Redesigning a three-dimensional fit: a minibinder against butyrophilin 3

The target is butyrophilin 3 from Cypriniformes, the order of carps and minnows, and the sequence used here may be a single domain of it. Butyrophilins are membrane proteins of the immunoglobulin superfamily. The binder is a minibinder of 77 residues, mostly helical. Both the structures and the binding outcomes described below are computed from models of the two proteins together; nothing here has been measured.

Target sequence: MKFICVTLLIISGITDSRSEQYKVVGPTDPVFAAAGEDVILPCSVKPNISVVDMRVEWFRPDLKDSQVHLYDDHVDKYTDQIQSYRGRTELNNQELQRGNASLKLSSVRVSDEGRYKCFIQSKYQYDDTTVNVSVEGE

Starting binder sequence: SREERQERDRERLRRELFSDPKIQRLIREGDVEGGLLYIIAFVMRNGKEDDKEFKNEVIREFKREFLRRAIRYALSQ

The predicted pose of the binder on its target:
Amino acid sequence: MKFICVTLLIISGITDSRSEQYKVVGPTDPVFAAAGEDVILPCSVKPNISVVDMRVEWFRPDLKDSQVHLYDDHVDKYTDQIQSYRGRTELNNQELQRGNASLKLSSVRVSDEGRYKCFIQSKYQYDDTTVNVSVEGE
Amino acid sequence: SREERQERDRERLRRELFSDPKIQRLIREGDVEGGLLYIIAFVMRNGKEDDKEFKNEVIREFKREFLRRAIRYALSQ
């Protein structure tokens, strides 16, 4: 048991030091959307490495059930998606190869206004960025 | 202060994470990879302090606690 504990600690340290380095980048200013229209929430990685093998999660941290869109295991997963977002979210899976994880949000509602996070996790590291969405016009 | 807000956030996150039925199940099953990934996502989703270094420190602490609990459970079987 003590050897197993030491081995797990060593593996954790090695994992932290052997990750391919990237930063998740998004806009500094709010993204403005008109109610009823479509909007792109920008998110990408630097350097522009592929995120096809990574977990890409868009969520609203201020909501209890916070998942807006999940891409994991090379597919989009909808099991835990907030019901009001169903059918309205899309990643461009071809762009994931270029490190572009921008989310298309269709038929924007006033209730979509708020703070979003784009979270990208590999086996070795994670990073996120915040995208503030402002919805105008009803 | 910032340090006081961070300590309150850390204490809240710890309580919520380790009382979560999903983490308790991952501990009992010894699902190390699943547990470590869940901890990262949990802290990133639920942390109120938007300080990346603080979040990384909390994640490291919770990973160690998860492993300690999983090992303790396995020894008790």

The starting design lays its third and fourth helices against the target. On helix 3, Leu37 rests on the target's Gln121, Ile40 sits among Phe119, Gln121 and Tyr126, and Met44 covers Phe119, Tyr126 and Asp128. Arg45, one residue further on, pairs with the target's Glu57. Past the turn, the binder's Asp50 forms a salt bridge with Lys117 of the target, and Lys52 does the same with Asp127. Helix 4 continues with Asn56 and Ile59, both on Tyr126, and ends near the target's N-terminal helix, where Ile71 touches Cys5. The patch is therefore mixed, with an aromatic and nonpolar middle and charged residues around it.

Trial 1 makes the mutation R45Q. In the starting design, Arg45 forms a salt bridge with the target's Glu57 and lies against Phe59, though it also sits close to Arg55, which has the same charge. R45Q appears to impair binding to the target, by prediction, and the starting design remains the best design so far. The model finds no reliable placement for the variant, so there are no new contacts to read. Glutamine is polar but uncharged, so the likely cost is the ionic pairing with Glu57.

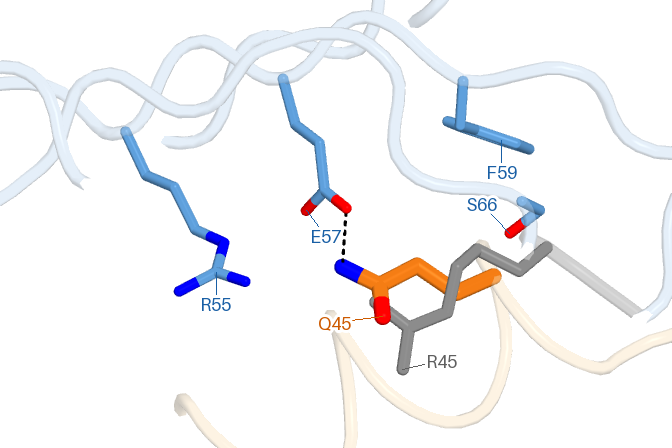
Close-up of R45Q, with the old side chain in gray, the new one in orange and the target's Arg55, Glu57, Phe59 and Ser66 in blue. Here and below, any dashes link polar atoms that lie close in one sampled model; the text follows the consensus of the predictions, so the two can differ.

Trial 2 makes the mutation L37F. Leu37, on helix 3, touches only Gln121 of the target. The predicted affinity of the L37F variant for the target increased by a large margin, and this variant becomes the best design so far. Phe37 now lies against both Arg55 and Gln121, and its backbone hydrogen-bonds to Gln121. The whole binder also shifts, bringing Val32 onto the target's Leu9 and Ser12, and Leu75 onto Val6. The probable reason is size: the larger aromatic ring covers more of the target than leucine does.

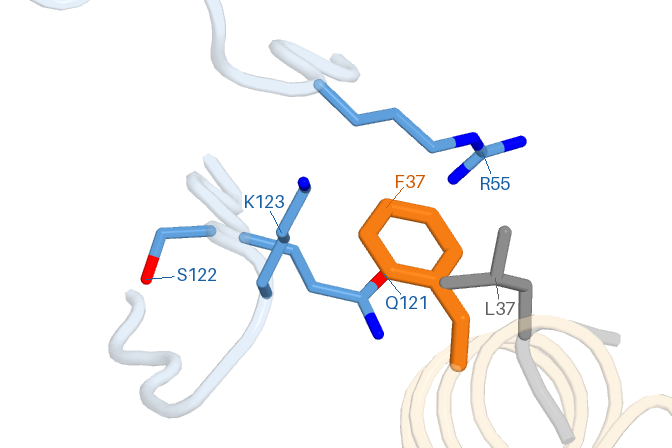
Close-up of L37F, with the target's Arg55, Gln121, Ser122 and Lys123.

Trial 3 combines R45I with A74R. Arg45 still holds its salt bridge to Glu57 and its contact with Phe59, while Ala74, near the end of helix 4, only grazes the target's Lys2 and Val6. The predicted effect of R45I and A74R on binding, judged against the best design so far, is a reduction, and the L37F variant is kept. Ile45 does find Glu57, Phe59 and Phe119, but Arg74 settles on nothing. The pose moves again, and Val32 loses Leu9 and Ser12. Isoleucine cannot replace the charge that faced Glu57, which may be part of the cost, though A74R could share the blame.

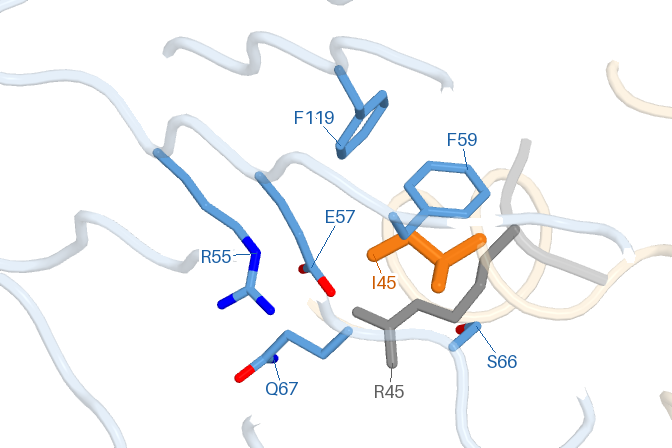
Close-up of R45I, with the target's Arg55, Glu57, Phe59, Ser66, Gln67 and Phe119.

Trial 4 brings in G30S, I40W and A74W together. Gly30 is a loop residue that brushes the target's Leu9, Ile40 sits among Phe119, Gln121 and Tyr126, and Ala74 lies lightly near Lys2 and Val6. Together these mutations appear to impair binding to the target severely, according to the prediction, and the best design so far is unchanged. The variant has no dependable pose. Two tryptophans are much bulkier than the residues they replace, and crowding is a plausible cause, but the trial cannot say which mutation does the harm.

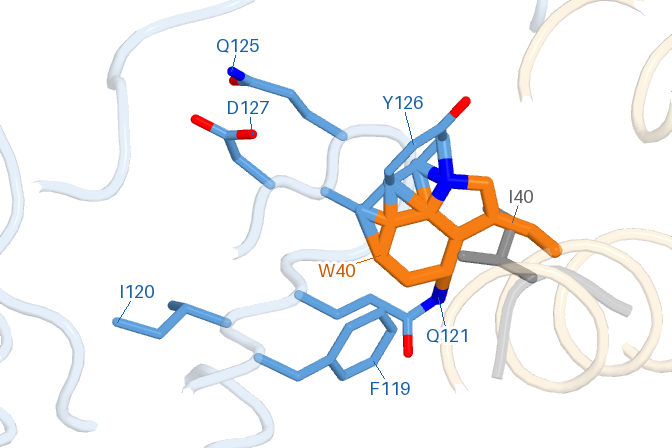
Close-up of I40W, with the target's Phe119, Ile120, Gln121, Gln125, Tyr126 and Asp127.

Trial 5 makes the mutation I40L, alone. The same Ile40 is involved, in contact with the target's Phe119, Gln121 and Tyr126. The I40L variant's predicted affinity for the target decreased greatly, and the L37F variant still stands as the best design so far. Once more the model offers no trustworthy pose. Leucine is as nonpolar as isoleucine and has the same number of atoms, so the difference probably lies in shape, with the branch one carbon further from the backbone.

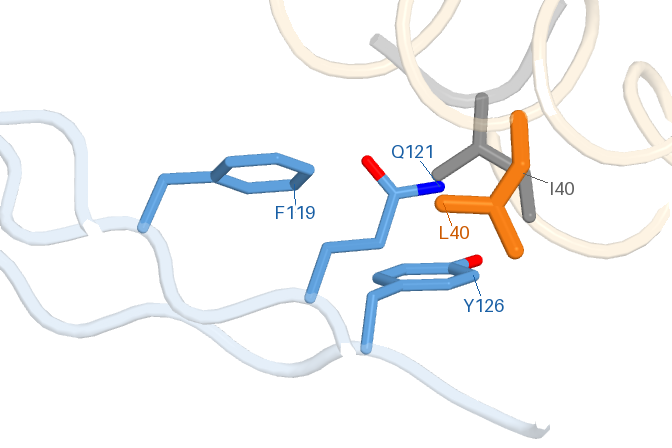
Close-up of I40L, with the target's Phe119, Gln121 and Tyr126.

Trial 6 carries four mutations: G30F, F37K, R45D and I59F. Gly30 barely meets Leu9. Phe37 covers Arg55 and Gln121, Arg45 pairs with Glu57, and Ile59 sits on Tyr126. The predicted effect of the four on binding, judged against the best design so far, is a large reduction, so none is carried forward. No pose can be relied on. Charge offers a reasonable explanation, since Lys37 would sit near the target's Arg55 and Asp45 near its Glu57, like facing like in both places. The separate contributions remain unknown.

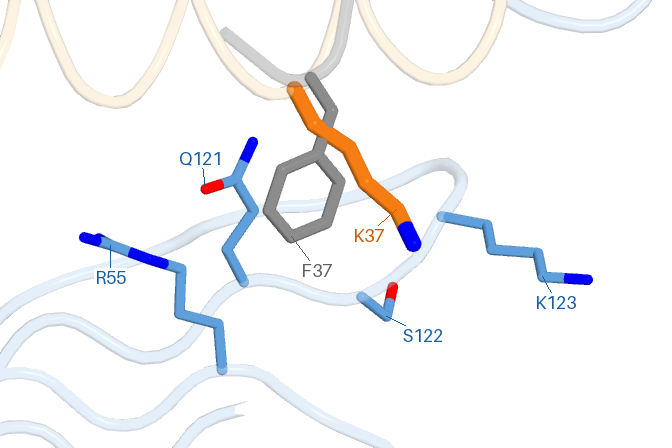
Close-up of F37K, with the variant laid onto the earlier design's pose and the target's Arg55, Gln121, Ser122 and Lys123 shown.

Trial 7 joins S19E, L36T and F54Y. Ser19 on helix 1 and Phe54 on helix 4 have no steady contact with the target, and Leu36 on helix 3 only grazes Ser12. The three together appear to improve binding to the target, in the model's estimate, and the variant becomes the best design so far. Glu19 and Tyr54 still touch nothing, and Thr36 now lies lightly by the target's Asp16. Elsewhere, the backbone of Leu75 gains a hydrogen bond to Lys2, while Val32 loses Leu9. These small exchanges do not show which mutation helps.

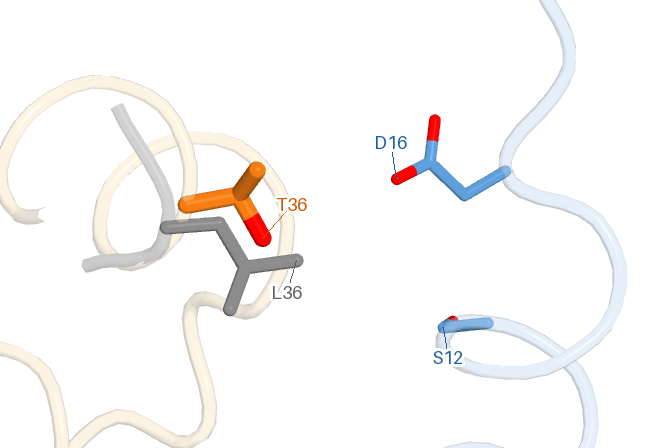
Close-up of L36T, with the target's Ser12 and Asp16.

Trial 8 makes the mutation M44K. Met44 lies in the middle of the interface, against Phe119, Tyr126 and Asp128 of the target. The M44K variant's affinity for the target is predicted to have decreased by a wide margin, and the trial 7 variant remains the best design so far. The modelled placement is too uncertain to give contacts. Lysine could in principle pair with Asp128, but it probably pays for bringing a charge to a spot where methionine offered nonpolar surface to two aromatic rings.

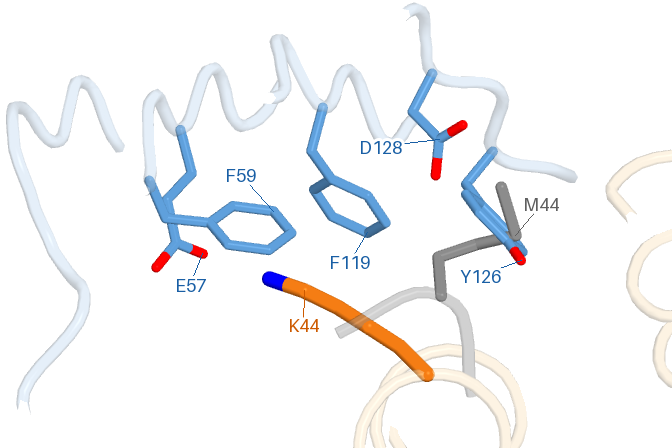
Close-up of M44K, with the target's Glu57, Phe59, Phe119, Tyr126 and Asp128.

Trial 9 makes the mutation L75E. Leu75, close to the end of helix 4, packs its side chain on the target's Val6, and its backbone hydrogen-bonds to Lys2. The effect of L75E on binding, judged against the best design so far, is a predicted reduction, and leucine stays. The backbone hydrogen bond to Lys2 survives, as it does not depend on the side chain, but the contact with Val6 is gone. A charged glutamate is a poor partner for valine, which likely explains the loss.

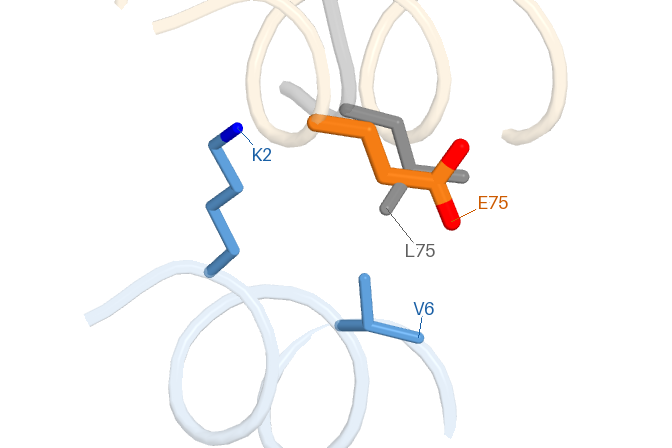
Close-up of L75E, with the target's Lys2 and Val6.

Trial 10 tests F37T, A41F and Q77D in one variant. Phe37 covers Arg55 and Gln121, Ala41 lightly meets Arg55, Phe119 and Gln121, and the backbone of Gln77 hydrogen-bonds to the target's Lys2. The combination appears, on prediction, to impair binding to the target strongly, and the best design so far does not change. The pose is not one to trust. Threonine is far smaller than phenylalanine and has no ring, so lost coverage at position 37 may contribute, but the other two mutations cannot be excluded.

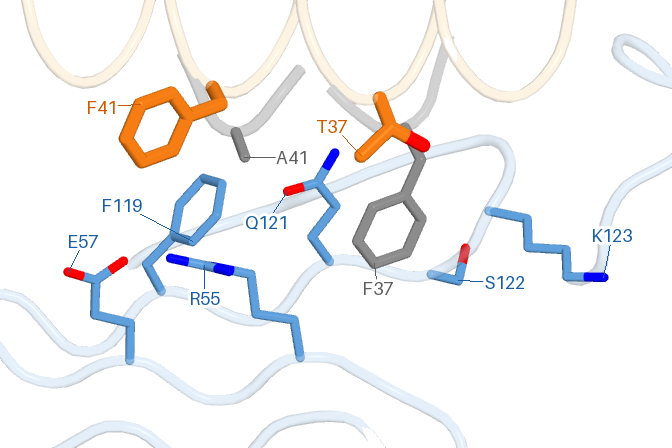
Close-up of F37T and A41F, with the target's Arg55, Glu57, Phe119, Gln121, Ser122 and Lys123.

Trial 11 pairs I23L with N56D. Ile23, on helix 2, has no steady contact with the target, while Asn56, on helix 4, packs against Tyr126 and hydrogen-bonds to it. The predicted affinity of the I23L and N56D variant for the target increased, and it takes over as the best design so far. Asp56 keeps both the packing and the hydrogen bond to Tyr126, and Leu23 still touches nothing. The contacts therefore show that aspartate is tolerated here, but not where the gain comes from.

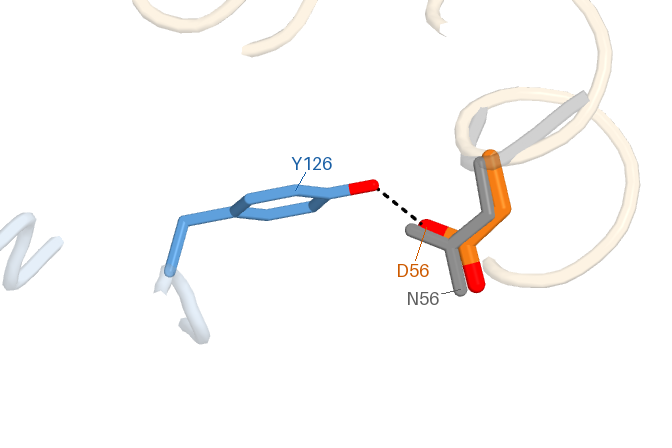
Close-up of N56D, with the target's Tyr126.

Trial 12 combines E19R with M44Y. Glu19 has no steady contact with the target, and Met44 holds its place against Phe119, Tyr126 and Asp128. The predicted effect of the pair on binding, judged against the best design so far, is a large reduction, and both are dropped. Yet Tyr44 touches the same three target residues as methionine did, Arg19 touches nothing, and Ala70 even gains a contact with Leu9. The contacts do not explain this result.

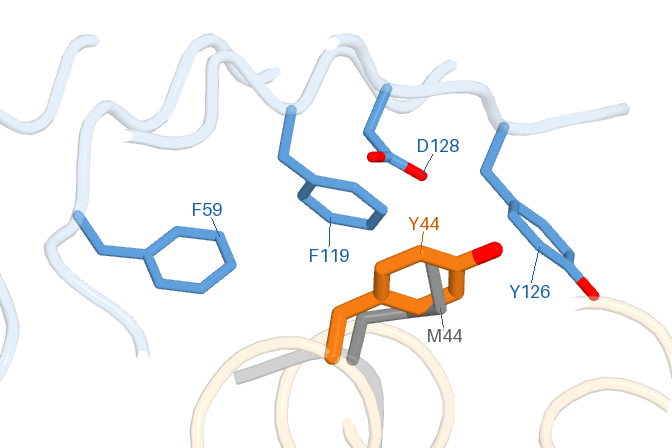
Close-up of M44Y, with the target's Phe59, Phe119, Tyr126 and Asp128.

Trial 13 makes three mutations away from the interface: N46E on helix 3, and E57R and R64E on helix 4. None of the binder's Asn46, Glu57 or Arg64 has a steady contact with the target. The three appear to impair binding to the target, as predicted, and the trial 11 variant is retained. The new residues touch nothing either, and the one listed change is a gain, Ala70 against Leu9. Contacts give no reason for the loss; an effect within the binder itself is possible, but not shown.

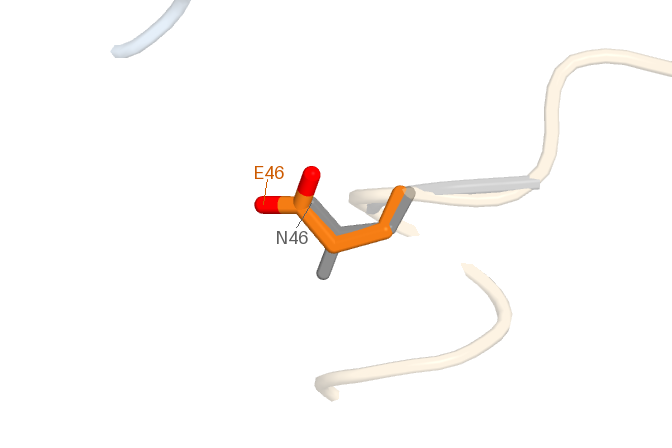
Close-up of N46E, where no target residue is close enough to be drawn.

Trial 14 carries E7R, D20S, F42Y and R45K. Glu7, Asp20 and Phe42 have no steady contact with the target, and Arg45 packs on Glu57 and forms a salt bridge with it. This variant's predicted affinity for the target increased, and it becomes the best design so far. Lys45 keeps the salt bridge to Glu57 and also lies against Phe59, and Leu67 gains a contact with the target's Gly13. Lysine preserves the positive charge that Glu57 calls for, which fits the result, but the other three mutations may matter as much.

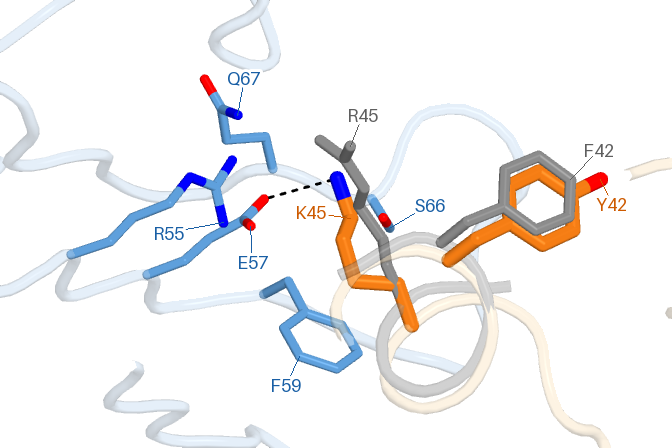
Close-up of R45K and F42Y, with the target's Arg55, Glu57, Phe59, Ser66 and Gln67.

Trial 15 tries F37L, I40P, K45R and K52R at once. All four positions are in use: Phe37 on Arg55, Gln121 and Ser122; Ile40 on Gln121 and Tyr126; Lys45 paired with Glu57; and Lys52 in a salt bridge with Asp127, its side chain also hydrogen-bonded to the backbone of Asp128. The predicted effect on binding, judged against the best design so far, is a large reduction, and the trial 14 variant stays. No pose is reliable. Both arginines keep their charge, so proline, which fits poorly inside a helix, is a likelier culprit, though this trial does not isolate it.

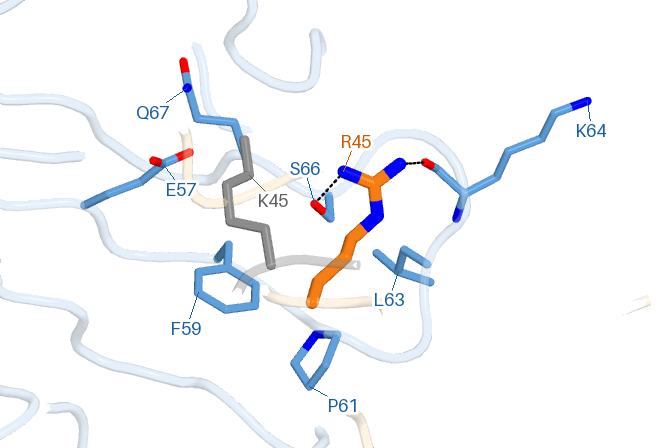
Close-up of K45R, with the target's Glu57, Phe59, Pro61, Leu63, Lys64, Ser66 and Gln67.

Trial 16 combines K52P, L67V and A74V, all on helix 4. Lys52 is bound to Asp127 and Asp128 as before, Leu67 rests on Gly13, and Ala74 only skims Lys2, Val6 and Leu9. Together they appear to impair binding to the target, the model predicts, and are not kept. Val67 reaches Leu9 as well as Gly13, and Val74 now packs on Lys2 and Val6, but Pro52 touches nothing and the backbone hydrogen bond from Leu75 to Lys2 disappears. The lost charge opposite Asp127 probably outweighs the added nonpolar contact.

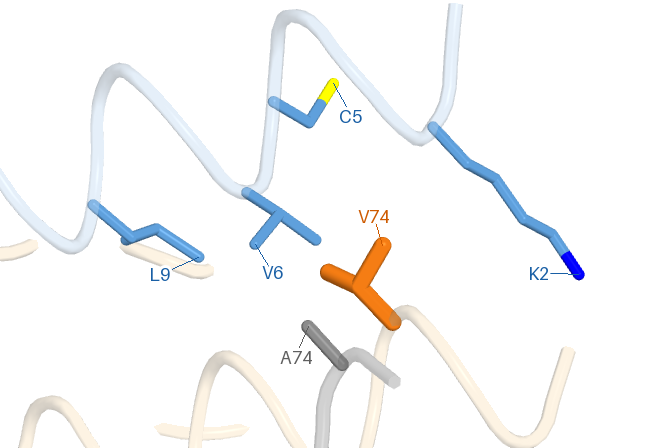
Close-up of A74V, with the target's Lys2, Cys5, Val6 and Leu9.

Trial 17 makes the mutation K52E, alone. It replaces the same Lys52, with its salt bridge to Asp127 and its hydrogen bond to the backbone of Asp128. The K52E variant's affinity for the target is predicted to have decreased, and lysine is kept. Glu52 finds a new salt bridge with the target's Arg18, as does the binder's Asp56, while Leu67 loses Gly13. The new pairing does not make up for the old one, presumably because Glu52 now sits near Asp127 with the same negative charge.

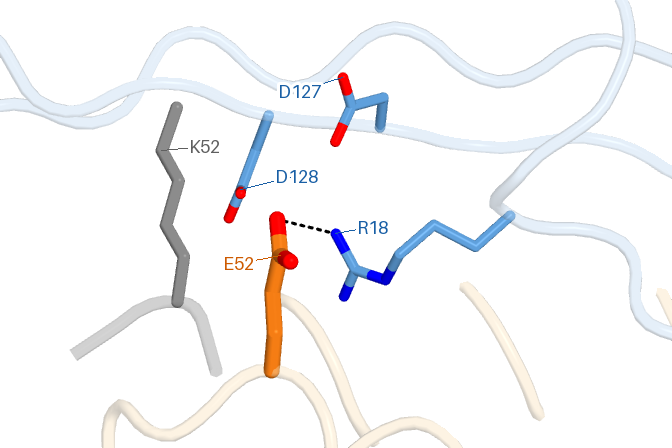
Close-up of K52E, with the target's Arg18, Asp127 and Asp128.

Trial 18 makes the mutation I40P, this time by itself. Ile40 packs on the target's Gln121 and Tyr126 from within helix 3. The effect of I40P on binding, judged against the best design so far, is predicted to be a large reduction, and isoleucine remains. The model gives no confident arrangement of the complex. Proline lacks the backbone N–H that helices use for hydrogen bonding, so it probably disturbs helix 3 as well as removing the isoleucine side chain.

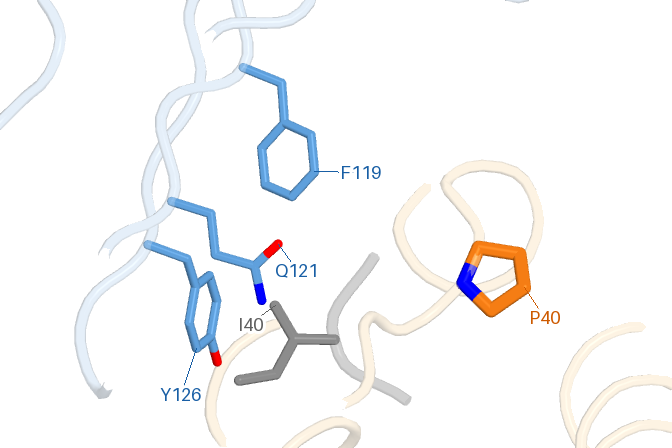
Close-up of I40P, with the variant laid onto the earlier design's pose and the target's Phe119, Gln121 and Tyr126 shown.

The best design overall is the trial 14 variant, predicted to bind far better than the starting design. It differs from the start by ten mutations: E7R, S19E, D20S, I23L, L36T, L37F, F42Y, R45K, F54Y and N56D.

Final binder sequence: SREERQRRDRERLRRELFESPKLQRLIREGDVEGGTFYIIAYVMKNGKEDDKEYKDEVIREFKREFLRRAIRYALSQ

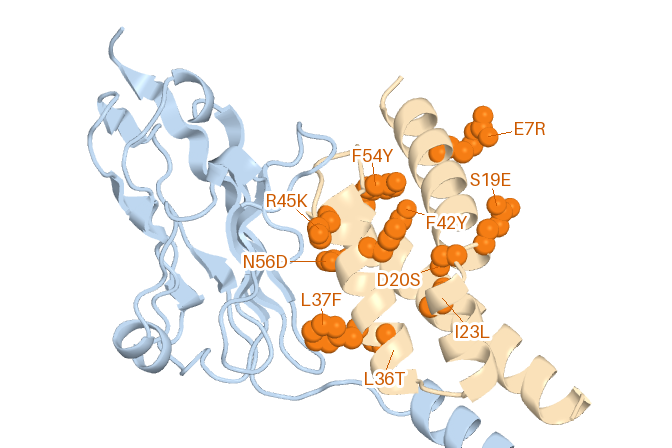
The whole final complex, with the target in pale blue, the binder in pale orange and the side chains that differ from the start as orange spheres.

What the predictions favor for this target is a nonpolar core on helix 3 with charges matched around it. At position 37, phenylalanine against the target's Arg55 and Gln121 brings the clearest single gain; lysine, threonine and leucine all appear in variants that fare much worse, though always alongside other mutations. Position 40 wants isoleucine, since leucine and proline each fail badly alone. Position 44 favors methionine against Phe119 and Tyr126; lysine alone is strongly unfavorable, and tyrosine does poorly in company with E19R.

Around that core, charge should complement the target. Position 45 needs a positive side chain facing Glu57, as glutamine alone loses ground and isoleucine and aspartate do so in combinations. Both arginine and lysine hold the salt bridge, and whether lysine is truly better is unresolved. Position 52 favors lysine opposite Asp127, and glutamate there is a step back. Asp50 reaches Arg115 and Lys117 in the final model, a sensible match that was never varied. At position 56, aspartate keeps the contact with Tyr126.

Near the target's N-terminal helix, leucine at position 75 suits Val6, and glutamate does not. Things to avoid are a proline within helix 3, a charge in the nonpolar core, and a side chain with the same charge as its target neighbor. Residues far from the interface are not free to change at will either: the mutations of trial 13 touch nothing on the target, yet the predictions count against them.